Design review of an antibody Fv against a Coriobacteriia phage protein

Target: MEDISTQFEANGKTYEVKYSFKRIEMYEASHRPVMASFAQNGGSFGLAELRDLVAYGLMVEGGGYVSPQQGRAMAENLIDENGYLAVFQTVAAALERDCGFFFKTQSA

Starting design: VH: EVQLVQSGAEVKKPGESLKISCKGSGYTYKELWIGWVRQMPGEGLEWLGIILIIFSATKYSPSFQGQVTISVDKSINTAYLHWSSLKASDTAMYFCARPETKSILLPWLSKGLDPWGQGTLVTVSS VL: EIQMTQSPSTLSASVGDRVTITCRASQSVDYNLAWYQQKPGKAPKLLIYKADKLASGVPSRFSASGSGTEFTLTISGLQPDDFATYYCQQNSLFQSAFGQGTKVEIK

Backbone model:
């Protein structure tokens, strides 16, 4: 399996991009639905969408989620420092790990 | 184990419509990425685009955007390549292929395209 | 758009020869490069992924190297089964492109 880190370090602290049903609900309350955006963008997210997906998933190791304002600022720095593709891969990996409810299929 | 089976060869006239298929088997999920590749007679391989079946997320090669439509029928795990009006220049062998990966959202972490379908020859002549 | 250029276009060789095929990218693709073998009337077969890693079941006489913009595929001790056309493919997250191909023919 491809191993993509969903953790990064900043200011001497470790952060992880981590989601839950509740965090996705909070994100979607003011954004286009995550998978609809992914489909409309041909398998990616827009820059502002990626930033905000990071912001809503940022958790301090041993603590809780950061504030929305802090999360967006940190997400912008992550994208500036690591590039769009690295951050996109982190978000995608976290979504697959944490949001199985997007990917469950029922055909029969 | 994983197989891609394509529809049979087609002989058509310019202006006709056509839809060819690529059906996956051996998969337990409808989250497959299926890519399409064209090979014109005597020529090399050309990337056309890719689709994620579960969400119909489609990305076309810039050279082919607007020339052909990639679509899916999720209920039968089948991807399609569709022309509304064929041209003689559409004459080619068309392959489907799958990125070898278990990631749903990251097909580009794949080990490349494996497996490939057997190919569908499309002949368009007046 | 990243363009992939292969050389040579055609290569004549004998069984037992060492042959080398080159693929050049117009921009860096890091290690995101695959090699395929295709025989007439057949689908391509994956040989190499991530620039230098052998796909499952591929004979060890095949090897590859490179990164960035320059890549090579080498067949050491050419066999009758190796007369085919070879393609490189760059495979970045948002686009992909094939080289134009190199046909390896019997001398």
């Amino acid at each position: 399996m491809e191993d993509i880190s969903t953790q990064f370090e900043a200011n001497g602290k470790t952060y992880e991009v981590k989601y839950s049903f509740k965090r996705i609900e909070m994100y979607e309350a003011s954004h286009r639905p995550v998978m609809a955006s992914f489909a409309q963008n041909g398998g990616s997210f827009g820059l502002a969408e990626l930033r905000d997906l990071v912001a809503y998933g940022l958790m301090v190791e041993g603590g809780g989620y950061v504030s929305p304002q802090q999360g967006r600022a940190m997400a912008e720095n992550l994208i500036d420092e690591n590039g769009y593709l690295a951050v996109f891969q982190t978000v995608a990996a976290a979504l697959e790990r944490d949001c199985g409810f997007f990917f469950k299929t029922q055909s029969a | 184990e994983v197989q891609l089976v394509q529809s049979g060869a087609e002989v058509k006239k310019p202006g006709e419509s056509l839809k060819i298929s690529c059906k996956g088997s051996g998969y337990t999920y409808k989250e497959l990425w299926i890519g399409w590749v064209r090979q014109m007679p005597g020529e090399g391989l050309e990337w056309l685009g890719i689709i994620l079946i579960i969400f119909s997320a489609t990305k076309y090669s810039p050279s082919f955007q607007g020339q052909v439509t990639i679509s899916v029928d999720k209920s039968i795990n089948t991807a399609y390549l569709h022309w509304s009006s064929l041209k003689a220049s559409d004459t080619a062998m068309y392959f489907c292929a799958r990125p070898e990966t278990k990631s749903i959202l990251l097909p580009w972490l794949s080990k490349g395209l494996d497996p490939w379908g057997q190919g569908t020859l499309v002949t368009v002549s007046s | 758009e990243i363009q992939m250029t292969q050389s040579p276009s055609t290569l004549s060789a004998s069984v037992g020869d060492r042959v080398t095929i080159t693929c050049r990218a117009s921009q860096s693709v890091d290690y995101n490069l695959a090699w395929y073998q295709q025989k007439p009337g057949k689908a391509p077969k994956l040989l190499i992924y991530k620039a230098d890693k052998l796909a499952s079941g591929v004979p060890s006489r095949f090897s590859a190297s490179g990164s960035g913009t320059e890549f090579t595929l080498t067949i050491s001790g050419l066999q009758p089964d190796d007369f085919a056309t070879y393609y490189c493919q760059q495979n970045s997250l948002f686009q992909s492109a094939f080289g134009q191909g190199t046909k390896v023919e019997i001398k």

The site is a largely hydrophobic helical surface that includes Met35, Phe38, Leu85, Phe88, Ala92, Leu95 and Phe103, with polar Gln89 and Glu96 alongside and loops at its edges. Binder residues are marked HC or LC for heavy or light chain and numbered sequentially along each; unmarked residues are the target's. All structures and outcomes here are computed rather than measured. The starting design is the first baseline.

The first candidate, HC lysine 30 to glutamine, leucine 32 to glutamine and alanine 57 to threonine, shows essentially no change in predicted affinity. HC Gln30 keeps Thr105 but loses Ser107, HC Thr57 keeps Ala39 and trades Phe38 for Gly42, and HC position 32 makes no steady contact. HC Trp108 newly meets Phe88. These shifts seem to balance, and the baseline stays.

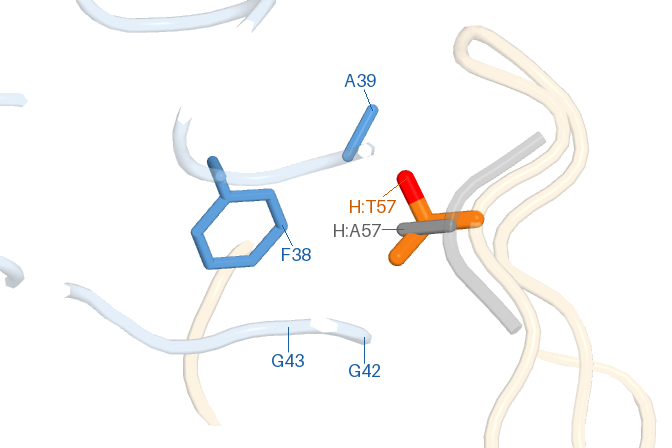
HC alanine 57 to threonine beside Phe38, Ala39, Gly42 and Gly43, with the old side chain gray, the new one orange and the target blue. Throughout, dashed lines are the polar contacts of just the one model drawn; some don't hold up in repeat predictions, and the text doesn't count them.

Swap in HC threonine 58 to serine, isoleucine 104 to arginine and leucine 106 to alanine, and the binder is predicted to be far weaker, with no reliable docking. In the baseline, HC Ile104 lies against Phe103 and HC Leu106 covers Phe88, Gln89 and Ala92. Adding charge at one and trimming the other probably costs more than altering peripheral HC Thr58.

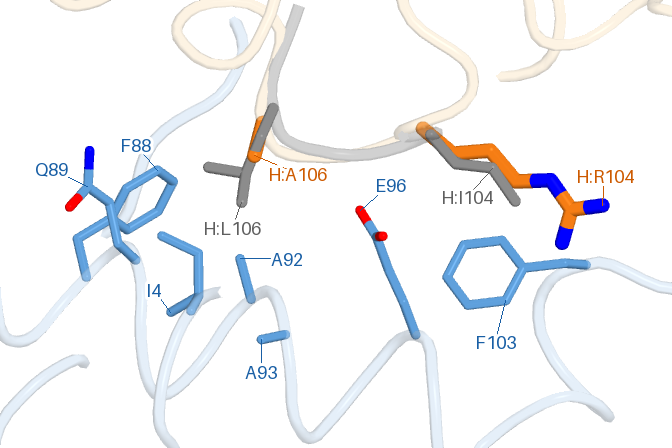
HC leucine 106 to alanine and isoleucine 104 to arginine, with Phe88, Gln89, Ala92, Glu96 and Phe103.

Flagging HC glutamate 31 to tyrosine, alanine 57 to leucine and leucine 105 to glycine: probably much looser than the baseline, as the model cannot place it dependably. HC Leu105 normally nests among Phe38, Ala92, Leu95, Glu96 and Phe103. Glycine would empty that pocket and loosen the loop, though the larger residues at HC 31 and 57 may contribute.

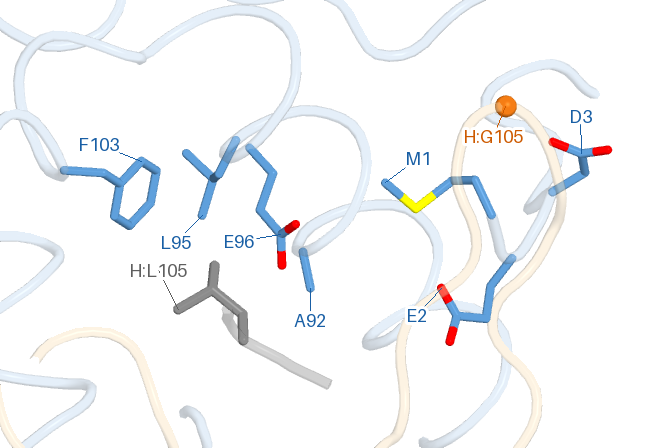
HC leucine 105 to glycine, overlaid on the baseline pose near Ala92, Leu95, Glu96 and Phe103.

The candidate with HC isoleucine 54 to leucine, alanine 57 to tryptophan and lysine 59 to threonine loses predicted affinity. HC Leu54 retains Phe103 and Thr105, HC Thr59 still only grazes Gly42, and HC Trp57 adds Met35 to Phe38 and Ala39. The contacts do not explain the loss, although tryptophan may be too bulky here.

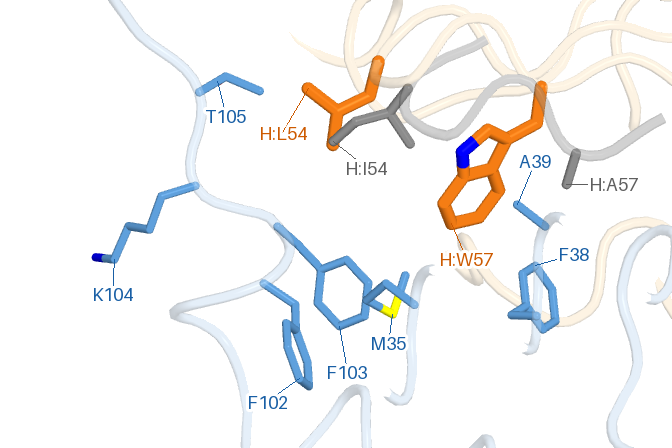
HC alanine 57 to tryptophan and isoleucine 54 to leucine, with Met35, Phe38, Ala39, Phe103 and Thr105.

With HC alanine 57 to valine, threonine 58 to isoleucine and glutamate 100 to aspartate, the binder is expected to bind much like the baseline, which stays. HC Val57 keeps Phe38 and Ala39 and adds Gly42, suggesting room for a small branched side chain. HC Ile58 only brushes Gly42, and HC position 100 remains off the interface.

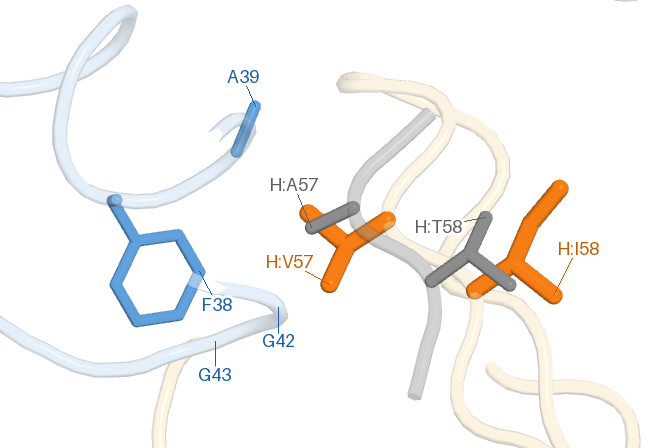
HC alanine 57 to valine and threonine 58 to isoleucine, near Phe38, Ala39, Gly42 and Gly43.

Next, HC leucine 105 to tyrosine and leucine 106 to phenylalanine, with LC leucine 93 to glycine: probably far looser, with no trustworthy complex predicted. The two aromatic rings may not fit where the leucines flank Ala92, and glycine removes the LC side chain that rests on Leu85 and Phe88.

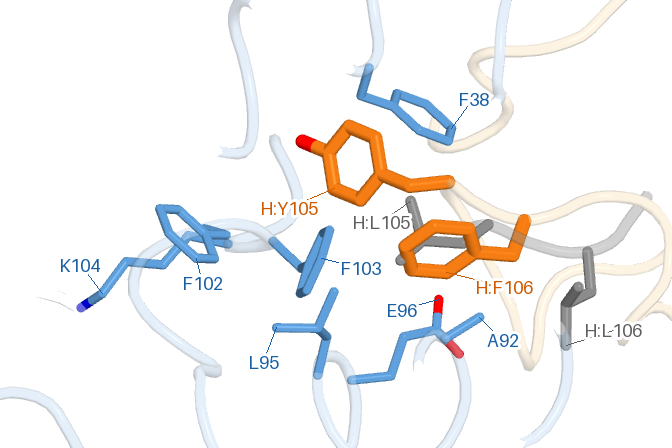
HC leucine 105 to tyrosine and leucine 106 to phenylalanine, with Phe38, Ala92, Leu95, Glu96 and Phe103.

Scored against the target, HC threonine 58 to tyrosine, leucine 105 to alanine and leucine 109 to arginine bring a large predicted loss in affinity and no settled binding position. Alanine is likely too short to span the pocket between Phe38 and Phe103. Arginine also puts a charge where HC Leu109 meets hydrophobic Ile4, and tyrosine adds bulk at the rim.

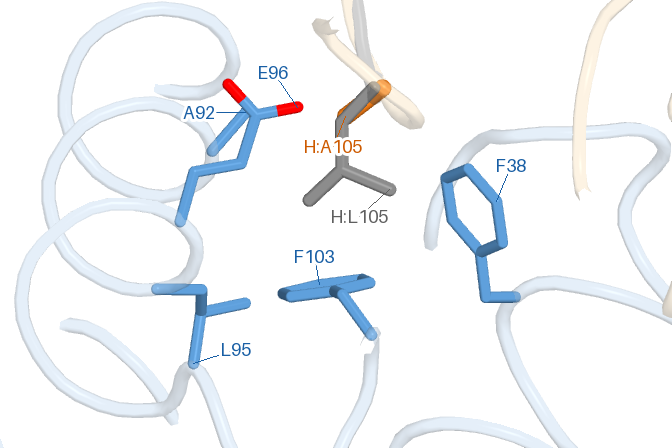
HC leucine 105 to alanine, with Phe38, Ala92, Leu95, Glu96 and Phe103.

Put in HC tryptophan 33 to methionine, isoleucine 104 to lysine and leucine 105 to tyrosine, and the modelled binder ends up far weaker, its placement uncertain. These substitutions disturb the packing on both Phe38, where HC Trp33 lies, and Phe103. Lysine might seem to suit nearby Glu96, but HC Ile104 hydrogen-bonds to that residue through its backbone while its side chain meets Phe103.

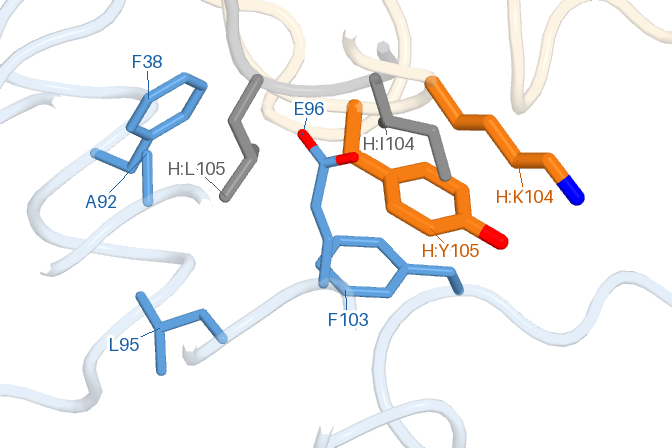
HC leucine 105 to tyrosine and isoleucine 104 to lysine, overlaid on the baseline pose near Phe38, Glu96 and Phe103.

Flagging HC phenylalanine 55 to leucine, serine 103 to threonine and leucine 105 to valine: likely much looser, with no credible predicted docking. Each substitution looks conservative, but valine is shorter than leucine and branches nearer the backbone. Threonine may disturb the HC Ser103 hydrogen bond to Glu96, and HC Leu55 offers less surface to Met35 and Phe103.

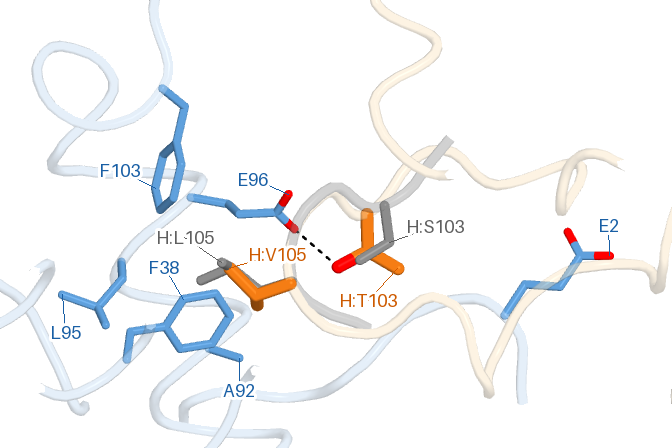
HC leucine 105 to valine and serine 103 to threonine, with Phe38, Ala92, Leu95, Glu96 and Phe103.

HC glutamate 31 to valine and phenylalanine 55 to methionine, with LC phenylalanine 94 to histidine, leave computed affinity about level and the baseline in place. Flexible HC Met55 holds Met35 and Phe103 and reaches Phe38, so a ring seems unnecessary there. HC Val31 gives up a faint touch on Phe103 and Thr105, and LC His94 loses Ser44, Tyr84 and Leu85, at little apparent cost.

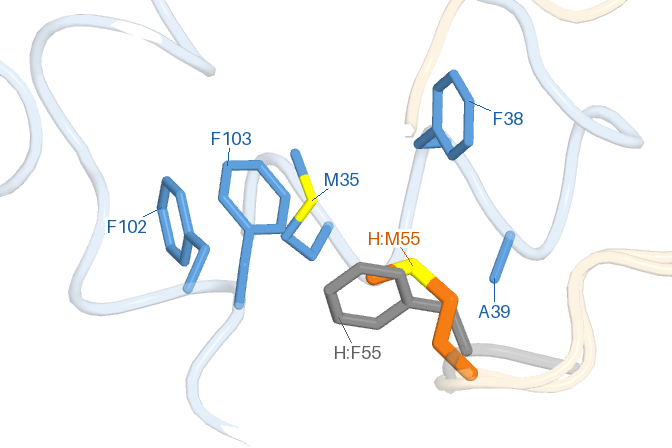
HC phenylalanine 55 to methionine, with Met35, Phe38, Ala39, Phe102 and Phe103.

Swap in HC tyrosine 29 to arginine, with LC leucine 93 to alanine and phenylalanine 94 to tyrosine, and predicted binding is about the same, so the baseline stands. Both LC positions lose steady contact with the patch around Leu85, and HC position 29 has none either way. HC Trp108 picks up Phe88, which may compensate, but the light chain appears to contribute little.

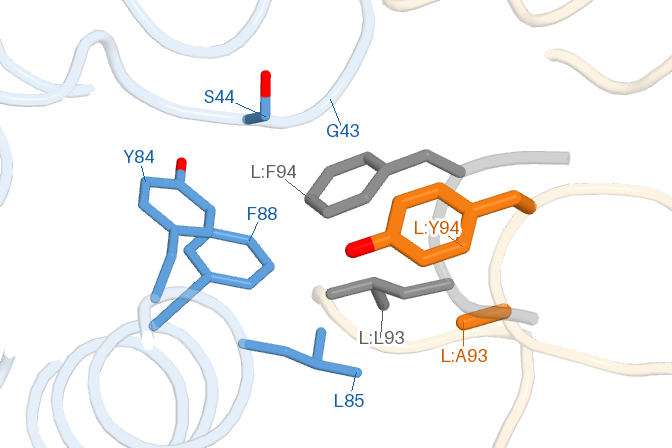
LC phenylalanine 94 to tyrosine and leucine 93 to alanine, with Ser44, Tyr84, Leu85 and Phe88.

Next, HC glutamate 31 to lysine, alanine 57 to threonine and tryptophan 108 to glutamate: probably tighter by prediction, and this becomes the baseline. HC Lys31 turns a marginal contact into packing on Phe103 and a hydrogen bond to its backbone. HC Glu108 bonds to Gln89, where tryptophan had no steady partner. HC Thr57 again meets Ala39 and Gly42, while LC Leu93 loses Phe88 and LC Phe94 loses Ser44. The new polar contacts plausibly explain the gain, though neither is tested alone.

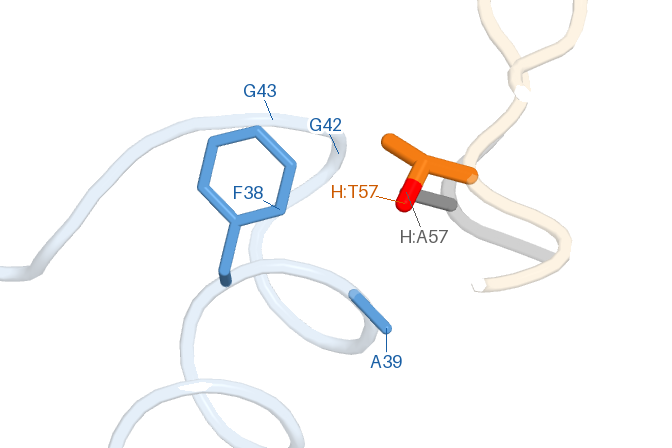
HC alanine 57 to threonine, with Phe38, Ala39, Gly42 and Gly43.

The candidate with HC threonine 28 to aspartate, leucine 32 to glutamine and threonine 58 to isoleucine gains predicted affinity and is carried forward. The contacts do not account for this: HC positions 28 and 32 stay off the target, and HC position 58 skims Gly42 before and after. An indirect effect on loop shape is possible.

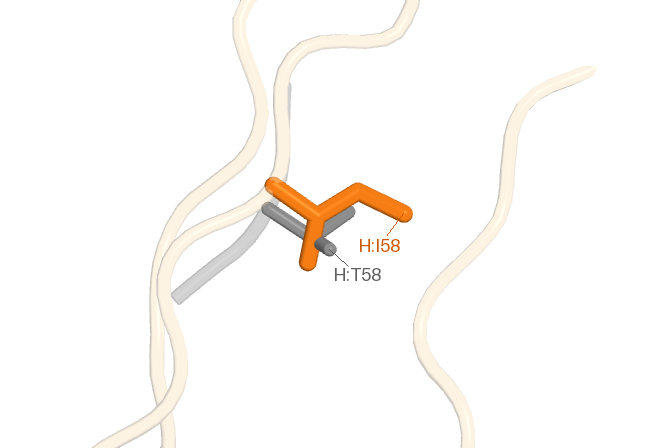
HC threonine 58 to isoleucine, with no target residue close enough to draw.

Introduce HC lysine 30 to glutamine, isoleucine 104 to valine and lysine 111 to arginine, and the binder is predicted to be weaker, so the baseline holds. HC Val104 keeps Phe103 and the backbone bond to Glu96, and now also rests against Glu96. HC Gln30 retains Thr105, and HC position 111 stays clear. No lost contact explains the drop, though valine may cover Phe103 less fully.

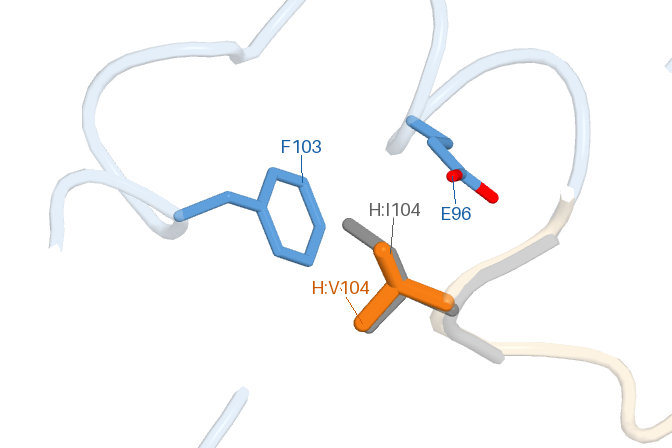
HC isoleucine 104 to valine, with Glu96 and Phe103.

Flagging HC lysine 30 to glutamine, with LC alanine 55 to aspartate and phenylalanine 94 to glycine: probably tighter in the model, and adopted as the baseline. HC Gln30 sits on Thr105 as lysine did, LC Asp55 makes no steady contact, and LC Gly94 gives up the ring's contact with Gly43. The cause is unclear, particularly as HC Gln30 has also appeared with unchanged and weaker predictions.

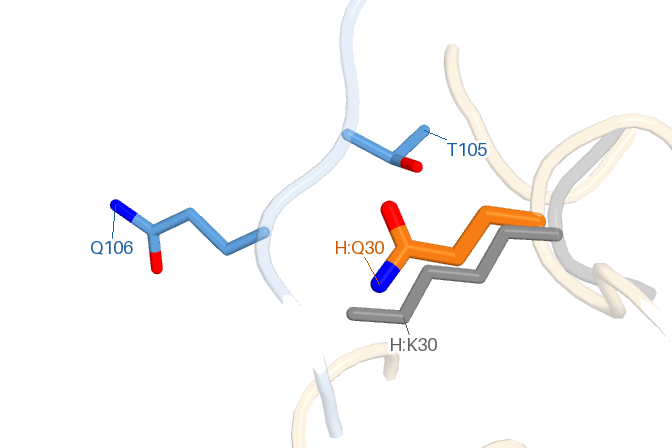
HC lysine 30 to glutamine, with Thr105 and Gln106.

HC leucine 52 to phenylalanine, isoleucine 104 to alanine and leucine 109 to glutamine give a large loss in computed affinity, with no dependable docking, and are not kept. Alanine likely uncovers Phe103, glutamine is a poor partner for Ile4, and a ring may crowd Phe38, which HC Leu52 only just reaches.

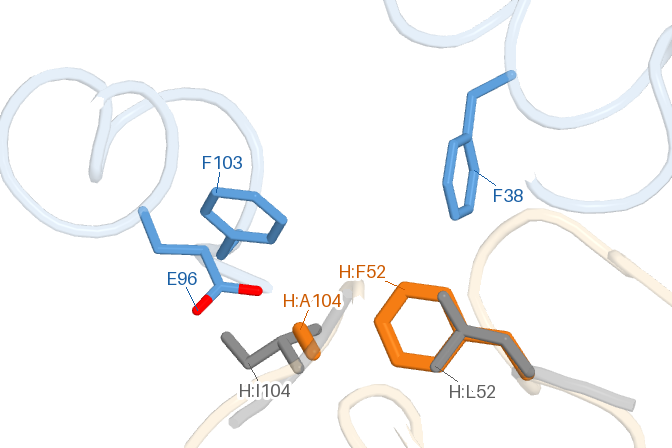
HC isoleucine 104 to alanine and leucine 52 to phenylalanine, with Phe38, Glu96 and Phe103.

The best design combines the three adopted candidates, carrying HC Asp28, Gln30, Lys31, Gln32, Thr57, Ile58 and Glu108 with LC Asp55 and Gly94. It is predicted to bind far better than the start, through a confidently modelled interface. The HC Glu108 bond to Gln89 persists, while HC Lys31 keeps its packing on Phe103 without the hydrogen bond.

Final design: VH: EVQLVQSGAEVKKPGESLKISCKGSGYDYQKQWIGWVRQMPGEGLEWLGIILIIFSTIKYSPSFQGQVTISVDKSINTAYLHWSSLKASDTAMYFCARPETKSILLPELSKGLDPWGQGTLVTVSS VL: EIQMTQSPSTLSASVGDRVTITCRASQSVDYNLAWYQQKPGKAPKLLIYKADKLDSGVPSRFSASGSGTEFTLTISGLQPDDFATYYCQQNSLGQSAFGQGTKVEIK

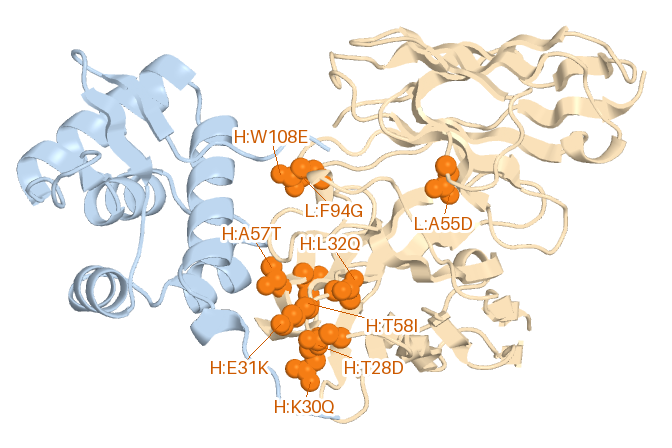
The final complex, with the target pale blue, the binder pale orange and side chains that differ from the start as orange spheres.

The predictions favor preserving the hydrophobic core of HC CDR3: HC Ile104 on Phe103, HC Leu105 between Phe38 and Phe103, HC Leu106 on Phe88 and Ala92, and HC Leu109 on Ile4. Every candidate that alters these is predicted to be weaker, although each carries other substitutions too. The predictions also favor keeping the hydrogen bonds to Glu96 from HC Ser103 and the loop backbone, along with HC Trp33 on Phe38.

Around that core, the models favor a hydrogen-bonding partner for Gln89 such as HC Glu108, lysine at HC 31, a sizeable hydrophobe such as phenylalanine or methionine at HC 55, and a small residue at HC 57. LC positions 93 and 94 appear more forgiving. The predictions argue against shrinking the core side chains, making them charged or polar, or replacing them with aromatic rings.